Interviewer: The target is bacterial DNA polymerase III, possibly a single domain of it: MEVNDIVLFDHQLLLNRSNNIDYKEGIIKSTISLMNFLKKNDLLIGIDPFNEDGSIKENIVIRKSNVTDEGFQLFVKPVNNWWNALDRGTPPEKVTILENGLKKILAAKK

The starting nanobody, numbered sequentially along its chain, is: QVQLVESGGGLVQAEGSLRLSCLVSGDISPNDAMGWYRQAPGKQREFVARILPFGVTEYADSVRGRFTISKDNSKKTLYLQMGSLQPEDTAVYYCRLESLGDYWGQGTQVTVSS

Predicted structure:
């Protein structure tokens, strides 16, 4: 019954894949948006991805134990759908896909 | 569980063209980077081309202008269009998926004759 505390998101792993400036900027902006969304909606457990000055921490790793059940469900599909939209040109600050995904997850609870 | 299967290799004359494909089975994330590497006999595996999120592509200097990497997300397929092939491009070509894990295909042989 030992639960696997899988990694859901690793900022430094993503950031370090390439030194291309446009890529790094895309990773940073999308990380800020995702972490803001998770924190704003109380989906994080035992982790704060932001420094006291409001900037993101450099070493963000989100594990299954760092999210609520609803947060985990967000990573199962809505987060990937959002990333697909970013890849197609959706601005990173537009989190409508995440909002709709969370709304559906919450509506499925009894 | 992710599996990568390359195809499209073969024998081609110098100045010829080939198109390699890499079919991904399993779940992939748009965050994932995908790329091609190659290994000639007796040499270390070397980077060829990579496609990253946000439309970013990277090429080794030796192939820039001759090779084009692309992907088709609906078919879960990565492509490498190889043009102006030279004998020094002869190698086994491997597909790579850089996810939270790191996955490699089994390779496809490309042989360029003079």
């Amino acid at each position: 019954m030992e639960v696997n505390d899988i990694v859901l998101f690793d900022h430094q792993l993503l950031l370090n894949r390439s030194n291309n400036i446009d890529y790094k900027e895309g990773i940073i902006k999308s990380t800020i948006s995702l972490m803001n969304f998770l924190k704003k909606n109380d989906l994080l457990i035992g982790i704060d991805p932001f420094n006291e000055d409001g900037s993101i921490k450099e070493n963000i790793v989100i594990r299954k134990s760092n999210v609520t059940d609803e947060g985990f469900q967000l990573f199962v599909k809505p987060v990937n759908n959002w990333w697909n939209a970013l890849d197609r040109g959706t601005p990173p600050e537009k989190v409508t896909i995440l909002e709709n995904g969370l709304k559906k997850i919450l509506a499925a609870k009894k | 569980q992710v599996q990568l299967v390359e195809s499209g290799g073969g024998l081609v004359q110098a100045e010829g063209s080939l198109r390699l494909s890499c079919l991904v089975s399993g779940d992939i994330s748009p965050n994932d980077a995908m790329g091609w590497y190659r290994q000639a006999p007796g040499k270390q595996r070397e980077f060829v081309a990579r496609i990253l999120p946000f439309g970013v592509t990277e090429y080794a200097d030796s192939v820039r202008g001759r090779f084009t990497i692309s992907k088709d997300n609906s078919k879960k397929t990565l492509y490498l269009q190889m043009g102006s092939l030279q004998p020094e491009d002869t190698a086994v070509y491997y597909c790579r998926l850089e996810s939270l894990g790191d996955y490699w295909g089994q390779g496809t042989q490309v042989t360029v004759s003079s």

Designer: Every structure and outcome here is a computed prediction, and none has been confirmed by experiment.

Interviewer: What happens with N31T in the binder's CDR1 and R50K in CDR2?

Designer: The modelled interface improves, and this design becomes the baseline. Like the asparagine, T31 lies against the target's W83 and makes a backbone hydrogen bond to R17, but it also reaches L14, perhaps helped by its methyl group. K50 preserves the arginine's hydrogen bond to the R17 backbone. Elsewhere, binder L52 meets R17, while binder S29 loses its hydrogen bond to N80 and framework K71 its salt bridge to D87. Either substitution could account for the gain.

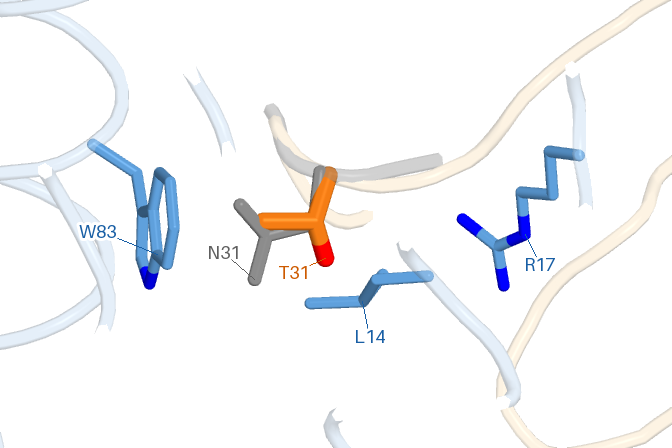
N31T beside target L14, R17 and W83, with the old side chain gray, the new one orange and target residues blue. Each close-up shows one of several predicted models, with close polar atoms joined by dashes; the text follows the consensus of the predictions, so the two can differ.

Interviewer: How about S29I with F54S?

Designer: Predicted affinity decreases sharply, and no reliable pose emerges. S29 only grazes the target's N80, but F54 in CDR2 rests against Y23, G26, I27 and L86. A small, polar serine would probably leave that hydrophobic patch uncovered, though S29I may contribute.

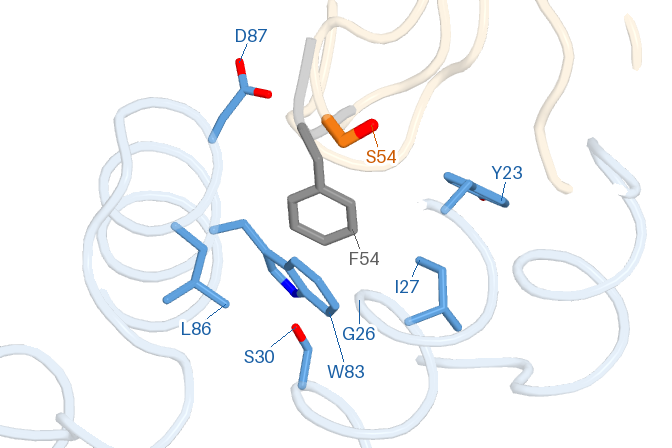
F54S laid onto the earlier design's pose, with target Y23, G26, I27, W83, L86 and D87.

Interviewer: And L52M with G55A, both in CDR2?

Designer: That pair is predicted to be damaging. Methionine meets the target's R17, S18 and Y23 just as leucine does, and alanine, like glycine, hardly reaches D87. The contacts don't explain the decline.

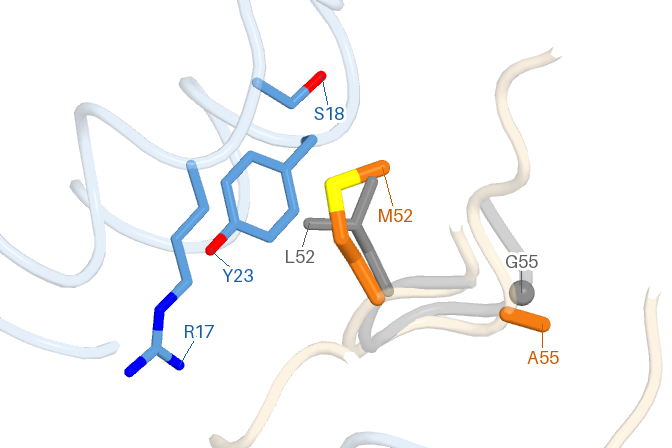
L52M and G55A with target R17, S18 and Y23.

Interviewer: What do L52F and V56T do in that loop?

Designer: The design is far less likely to bind, by the model, and has no dependable pose. A rigid ring may be too bulky for leucine's place among the target's R17, S18 and Y23. Threonine also puts a hydroxyl where valine touches N20 and Y23, so the cause is uncertain.

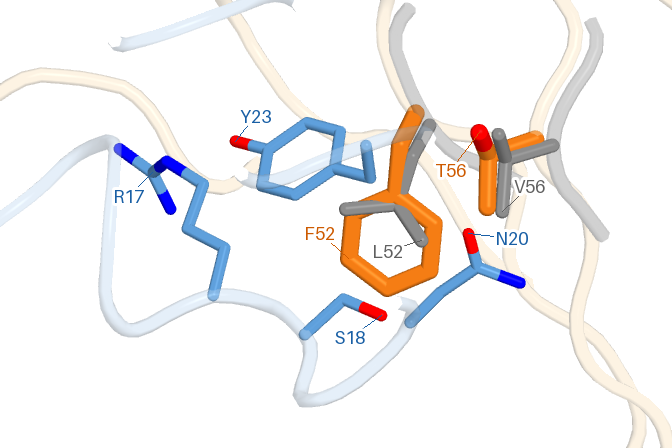
L52F and V56T with target R17, S18, N20 and Y23.

Interviewer: In CDR3, what about S99L with L100Q?

Designer: The modelled interface deteriorates badly. L99 leans on the target's L13 and R17 but lacks serine's backbone hydrogen bond to R17. The polar Q100 gives up leucine's contact with V7 and finds no lasting replacement. Those losses seem to outweigh new bonds from binder K71 and N73 to D87.

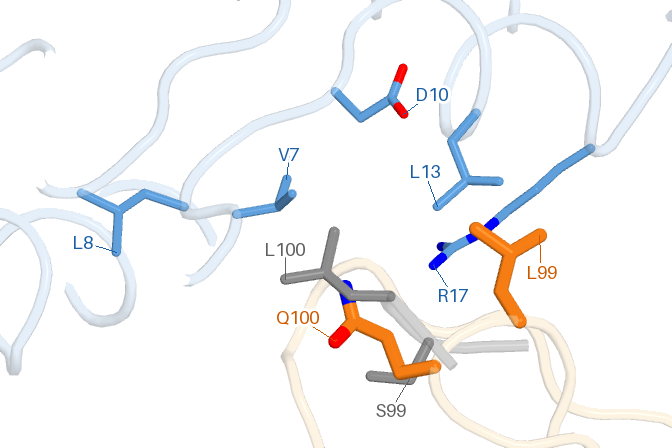
S99L and L100Q with target V7, L8, D10, L13 and R17.

Interviewer: Suppose A33V in CDR1 accompanies E98D in CDR3?

Designer: Together they are predicted to weaken binding. Valine presses against the target's R17, which alanine only brushes, and D98 keeps the backbone hydrogen bond to R17 while adding a salt bridge. Both look helpful, so the contacts leave this result unexplained.

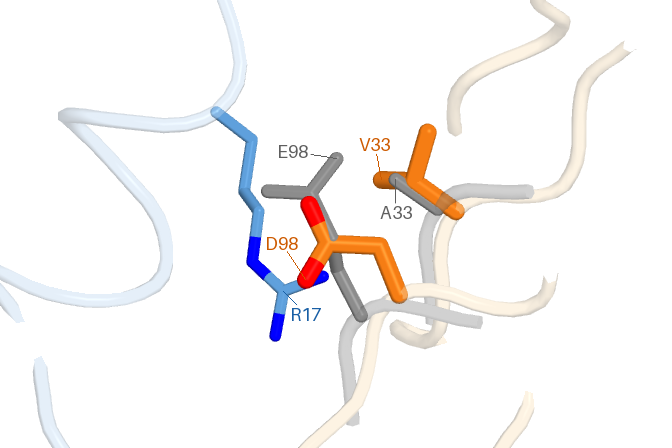
A33V and E98D with target R17.

Interviewer: How do P30S and S99D fare?

Designer: Predicted affinity decreases. P30 in CDR1 sits against the target's N80, W83 and N84. Serine hydrogen-bonds to the latter pair but leaves N80, and binder T31 loses L14. D99 retains the backbone bond to R17, and binder K71 regains D87. Proline's rigidity may be worth more than the new bonds, although the added charge at 99 could also matter.

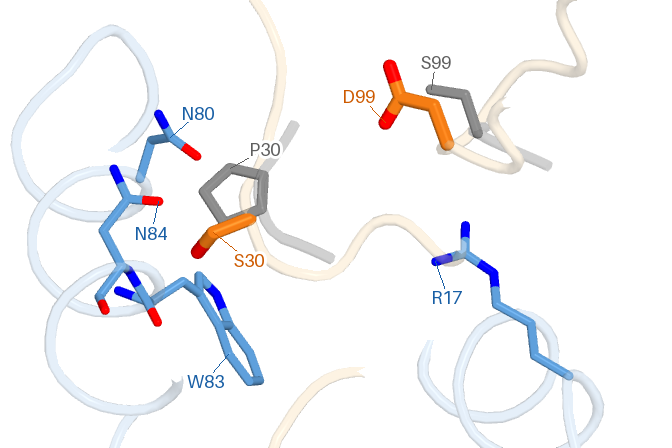
P30S and S99D with target R17, N80, W83 and N84.

Interviewer: What is the effect of S29F with L52V?

Designer: The combination is predicted to be advantageous and is carried forward as the baseline. F29, like serine, scarcely touches the target's N80. V52 keeps leucine's contacts with R17, S18 and Y23, and binder A33 now settles against R17. The shorter side chain may let the loops close around that arginine, but neither substitution can be credited alone.

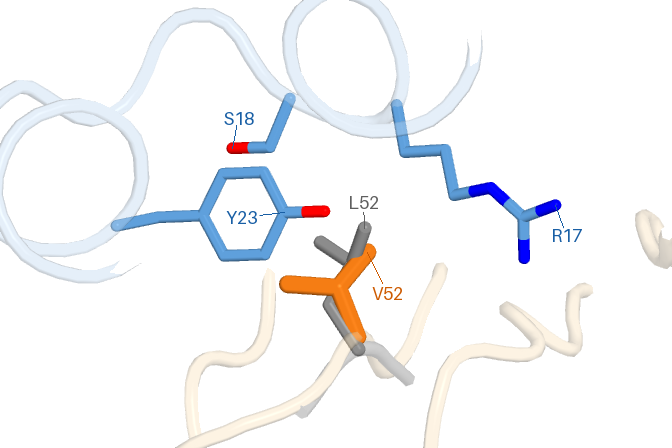
L52V with target R17, S18 and Y23.

Interviewer: What about D32I by itself, in CDR1?

Designer: It is predicted to weaken binding greatly. Aspartate only skims the target's R17, and isoleucine makes no stable contact, yet the neighbours suffer. Binder T31 loses L14 and its backbone bond to R17, and V52 also loses R17. New salt bridges, from binder E98 to R17 and K71 to D87, don't compensate. D32 probably helps shape the loop.

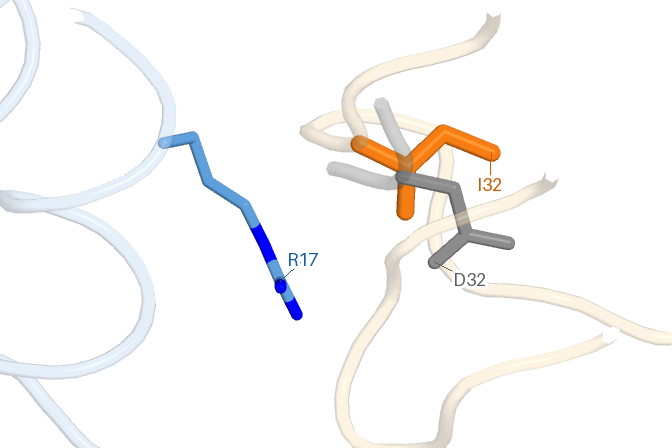
D32I with target R17.

Interviewer: And P53K in CDR2 with S99N?

Designer: This design is less likely to bind, by the model. Proline touches the target's Y23. Lysine keeps that, hydrogen-bonds to the W83 backbone and forms a salt bridge with D87, while N99 preserves the backbone bond to R17. Despite some gains elsewhere, binder P30 loses N84, and T31 loses L14 and its bond to R17. That disturbance of CDR1 may be the cost.

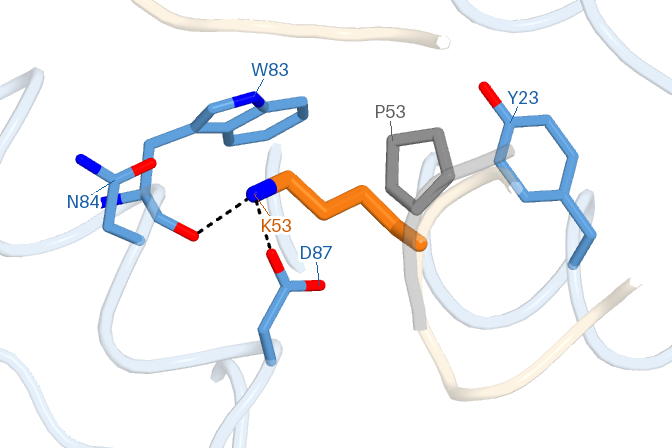
P53K with target Y23, W83, N84 and D87.

Interviewer: Where does P30A with V52E lead?

Designer: Predicted affinity decreases steeply, with no trustworthy pose. Alanine removes the ring that lies on the target's N80, W83 and N84. Glutamate might seem suited to R17, but it could bury a charge where valine fits beside S18 and Y23. Either could be responsible.

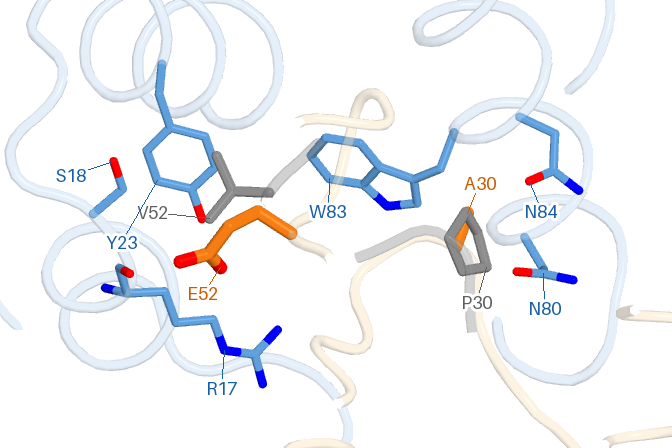
P30A and V52E with target R17, S18, Y23, N80, W83 and N84.

Interviewer: What does P53F do alone?

Designer: It is predicted to be tolerated, with about the same result, so the baseline stays. The aromatic ring trades proline's contact with the target's Y23 for W83, L86 and D87, apparently an even exchange.

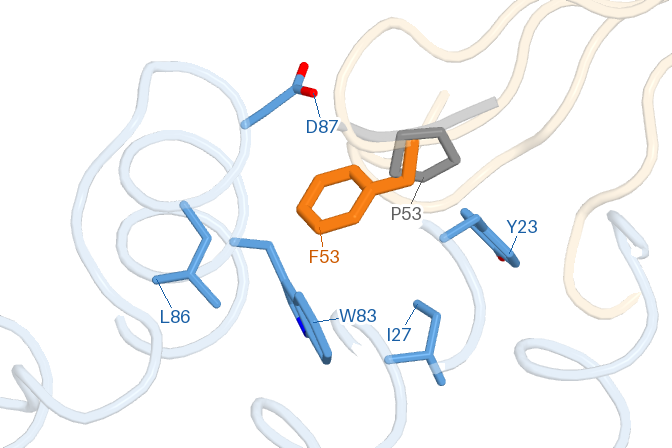
P53F with target Y23, I27, W83, L86 and D87.

Interviewer: How about V56A with L100P?

Designer: They are predicted to be severely damaging, and the model cannot place the binder with confidence. V56 touches the target's N20 and L100 touches V7. Shortening both may remove that support, and proline could also distort CDR3 beside the backbone bonds to R17.

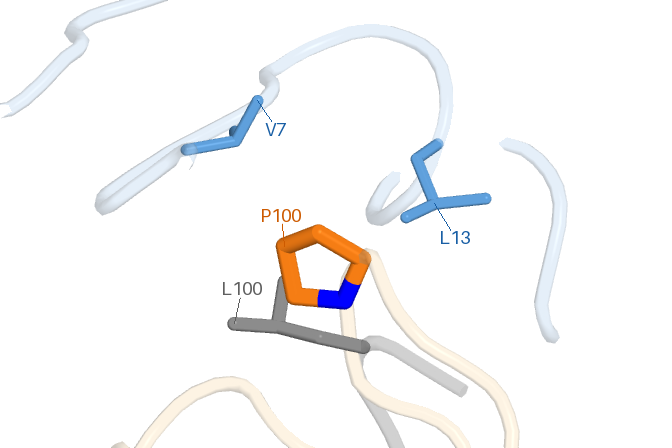
L100P with target V7 and L13.

Interviewer: And F29D with E98H?

Designer: The modelled interface deteriorates markedly. D29 gains a hydrogen bond to the target's N80, which phenylalanine only grazes, and H98 keeps the backbone bond to R17. The contacts offer no explanation, although removing a negative charge near that arginine could hurt.

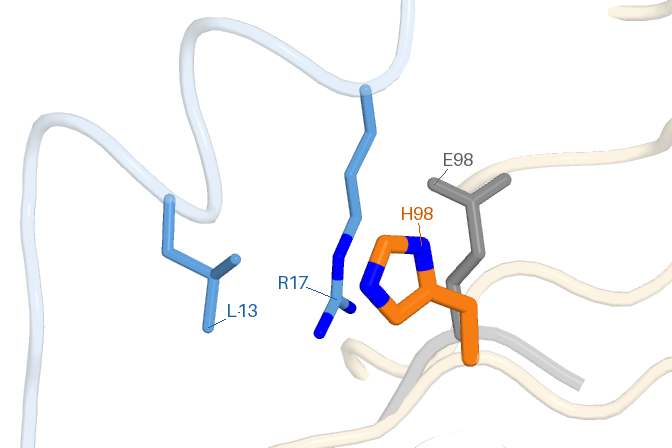
E98H with target L13 and R17.

Interviewer: What comes of T31D with V52I?

Designer: The design is much less likely to bind, by the model, and yields no convincing pose. Aspartate brings a charge to where threonine meets the target's hydrophobic L14 and W83. That seems a larger disruption than isoleucine's extra carbon near R17, S18 and Y23, but their effects can't be separated.

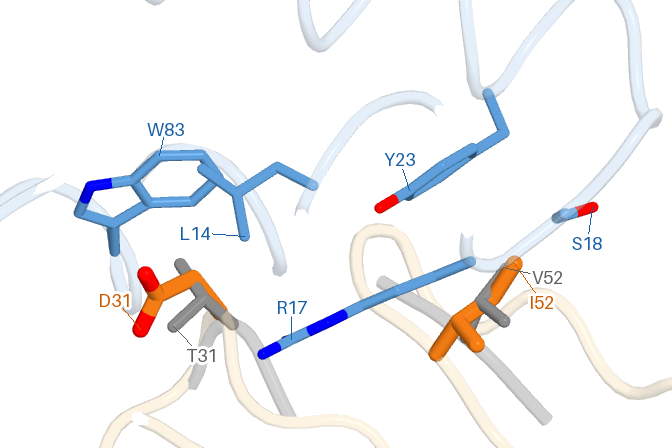
T31D and V52I with target L14, R17, S18, Y23 and W83.

Interviewer: What about F29W with V56I?

Designer: Predicted affinity is essentially unchanged, and the baseline stands. Tryptophan rests more fully on the target's N80 than phenylalanine does, and isoleucine extends valine's contact with N20 to D22 and Y23. There seems to be room for the extra bulk, but no net benefit.

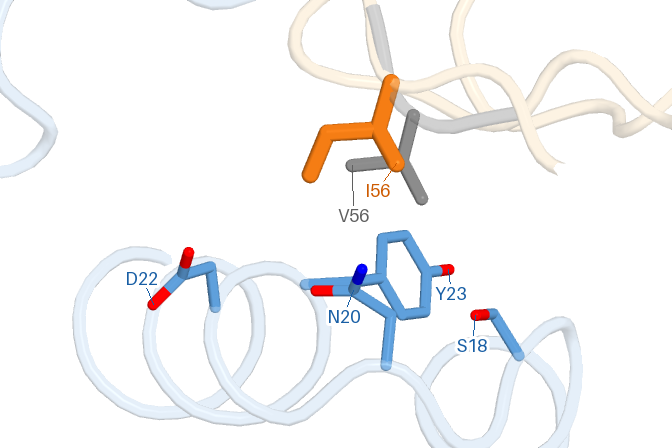
V56I with target S18, N20, D22 and Y23.

Interviewer: And F54L by itself?

Designer: It is predicted to strengthen binding and becomes the baseline. Leucine keeps phenylalanine's contacts with the target's Y23, G26, I27 and L86 and its backbone hydrogen bond to D87, and adds W83. Binder P53 gains R17, while V56 lets go of N20. A branched, nonpolar side chain seems to fit between these helices better than a flat ring.

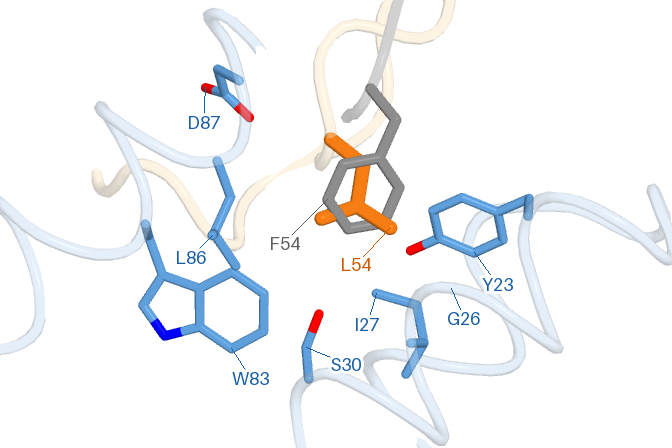
F54L with target Y23, G26, I27, W83, L86 and D87.

Interviewer: Which design is best overall?

Designer: That one, carrying S29F, N31T, R50K, L52V and F54L. It has a confidently modelled interface and is far more likely to bind than the starting nanobody, by the model. Its sequence is: QVQLVESGGGLVQAEGSLRLSCLVSGDIFPTDAMGWYRQAPGKQREFVAKIVPLGVTEYADSVRGRFTISKDNSKKTLYLQMGSLQPEDTAVYYCRLESLGDYWGQGTQVTVSS

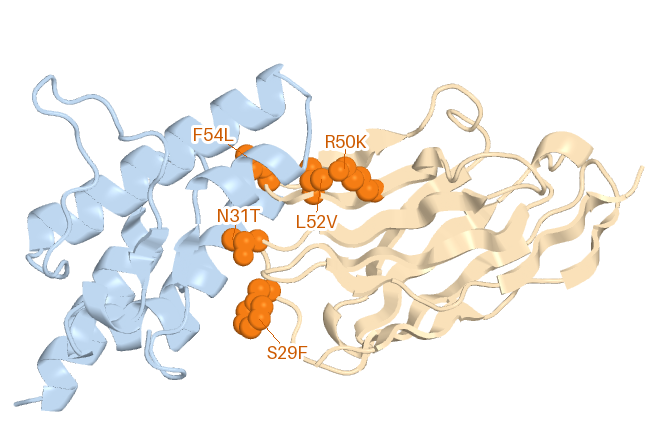
The final complex, with the target pale blue, the binder pale orange and side chains that differ from the start as orange spheres.

Interviewer: What does this target want from a binder?

Designer: The predictions favor surrounding the target's R17 and covering the nonpolar surface nearby. Binder T31, E98 and S99 hydrogen-bond to R17 through their backbones, K50 bonds to its backbone, and A33, V52 and P53 lie against it. Binder E58 adds a hydrogen bond to S18.

Position 54 needs a hydrophobic side chain for the target's Y23, G26, I27, W83 and L86, with leucine preferred to phenylalanine. The best design also has a compact valine at 52, an uncharged threonine at 31 against L14 and W83, a rigid proline at 30 on N80, W83 and N84, and leucine at 100 on V7. Most of those preferences come from paired substitutions and are less certain. Positions 29, 53 and 56 can accept larger hydrophobic residues without a net gain.

The predictions argue for keeping D32, although it hardly meets the target, and against charges at 31 or 52, an aromatic ring at 52, a small polar residue at 54, or glutamine or proline at 100. Extra hydrogen bonds and salt bridges are no guarantee of a better modelled interface, especially when CDR1 loses its hold on L14 and R17.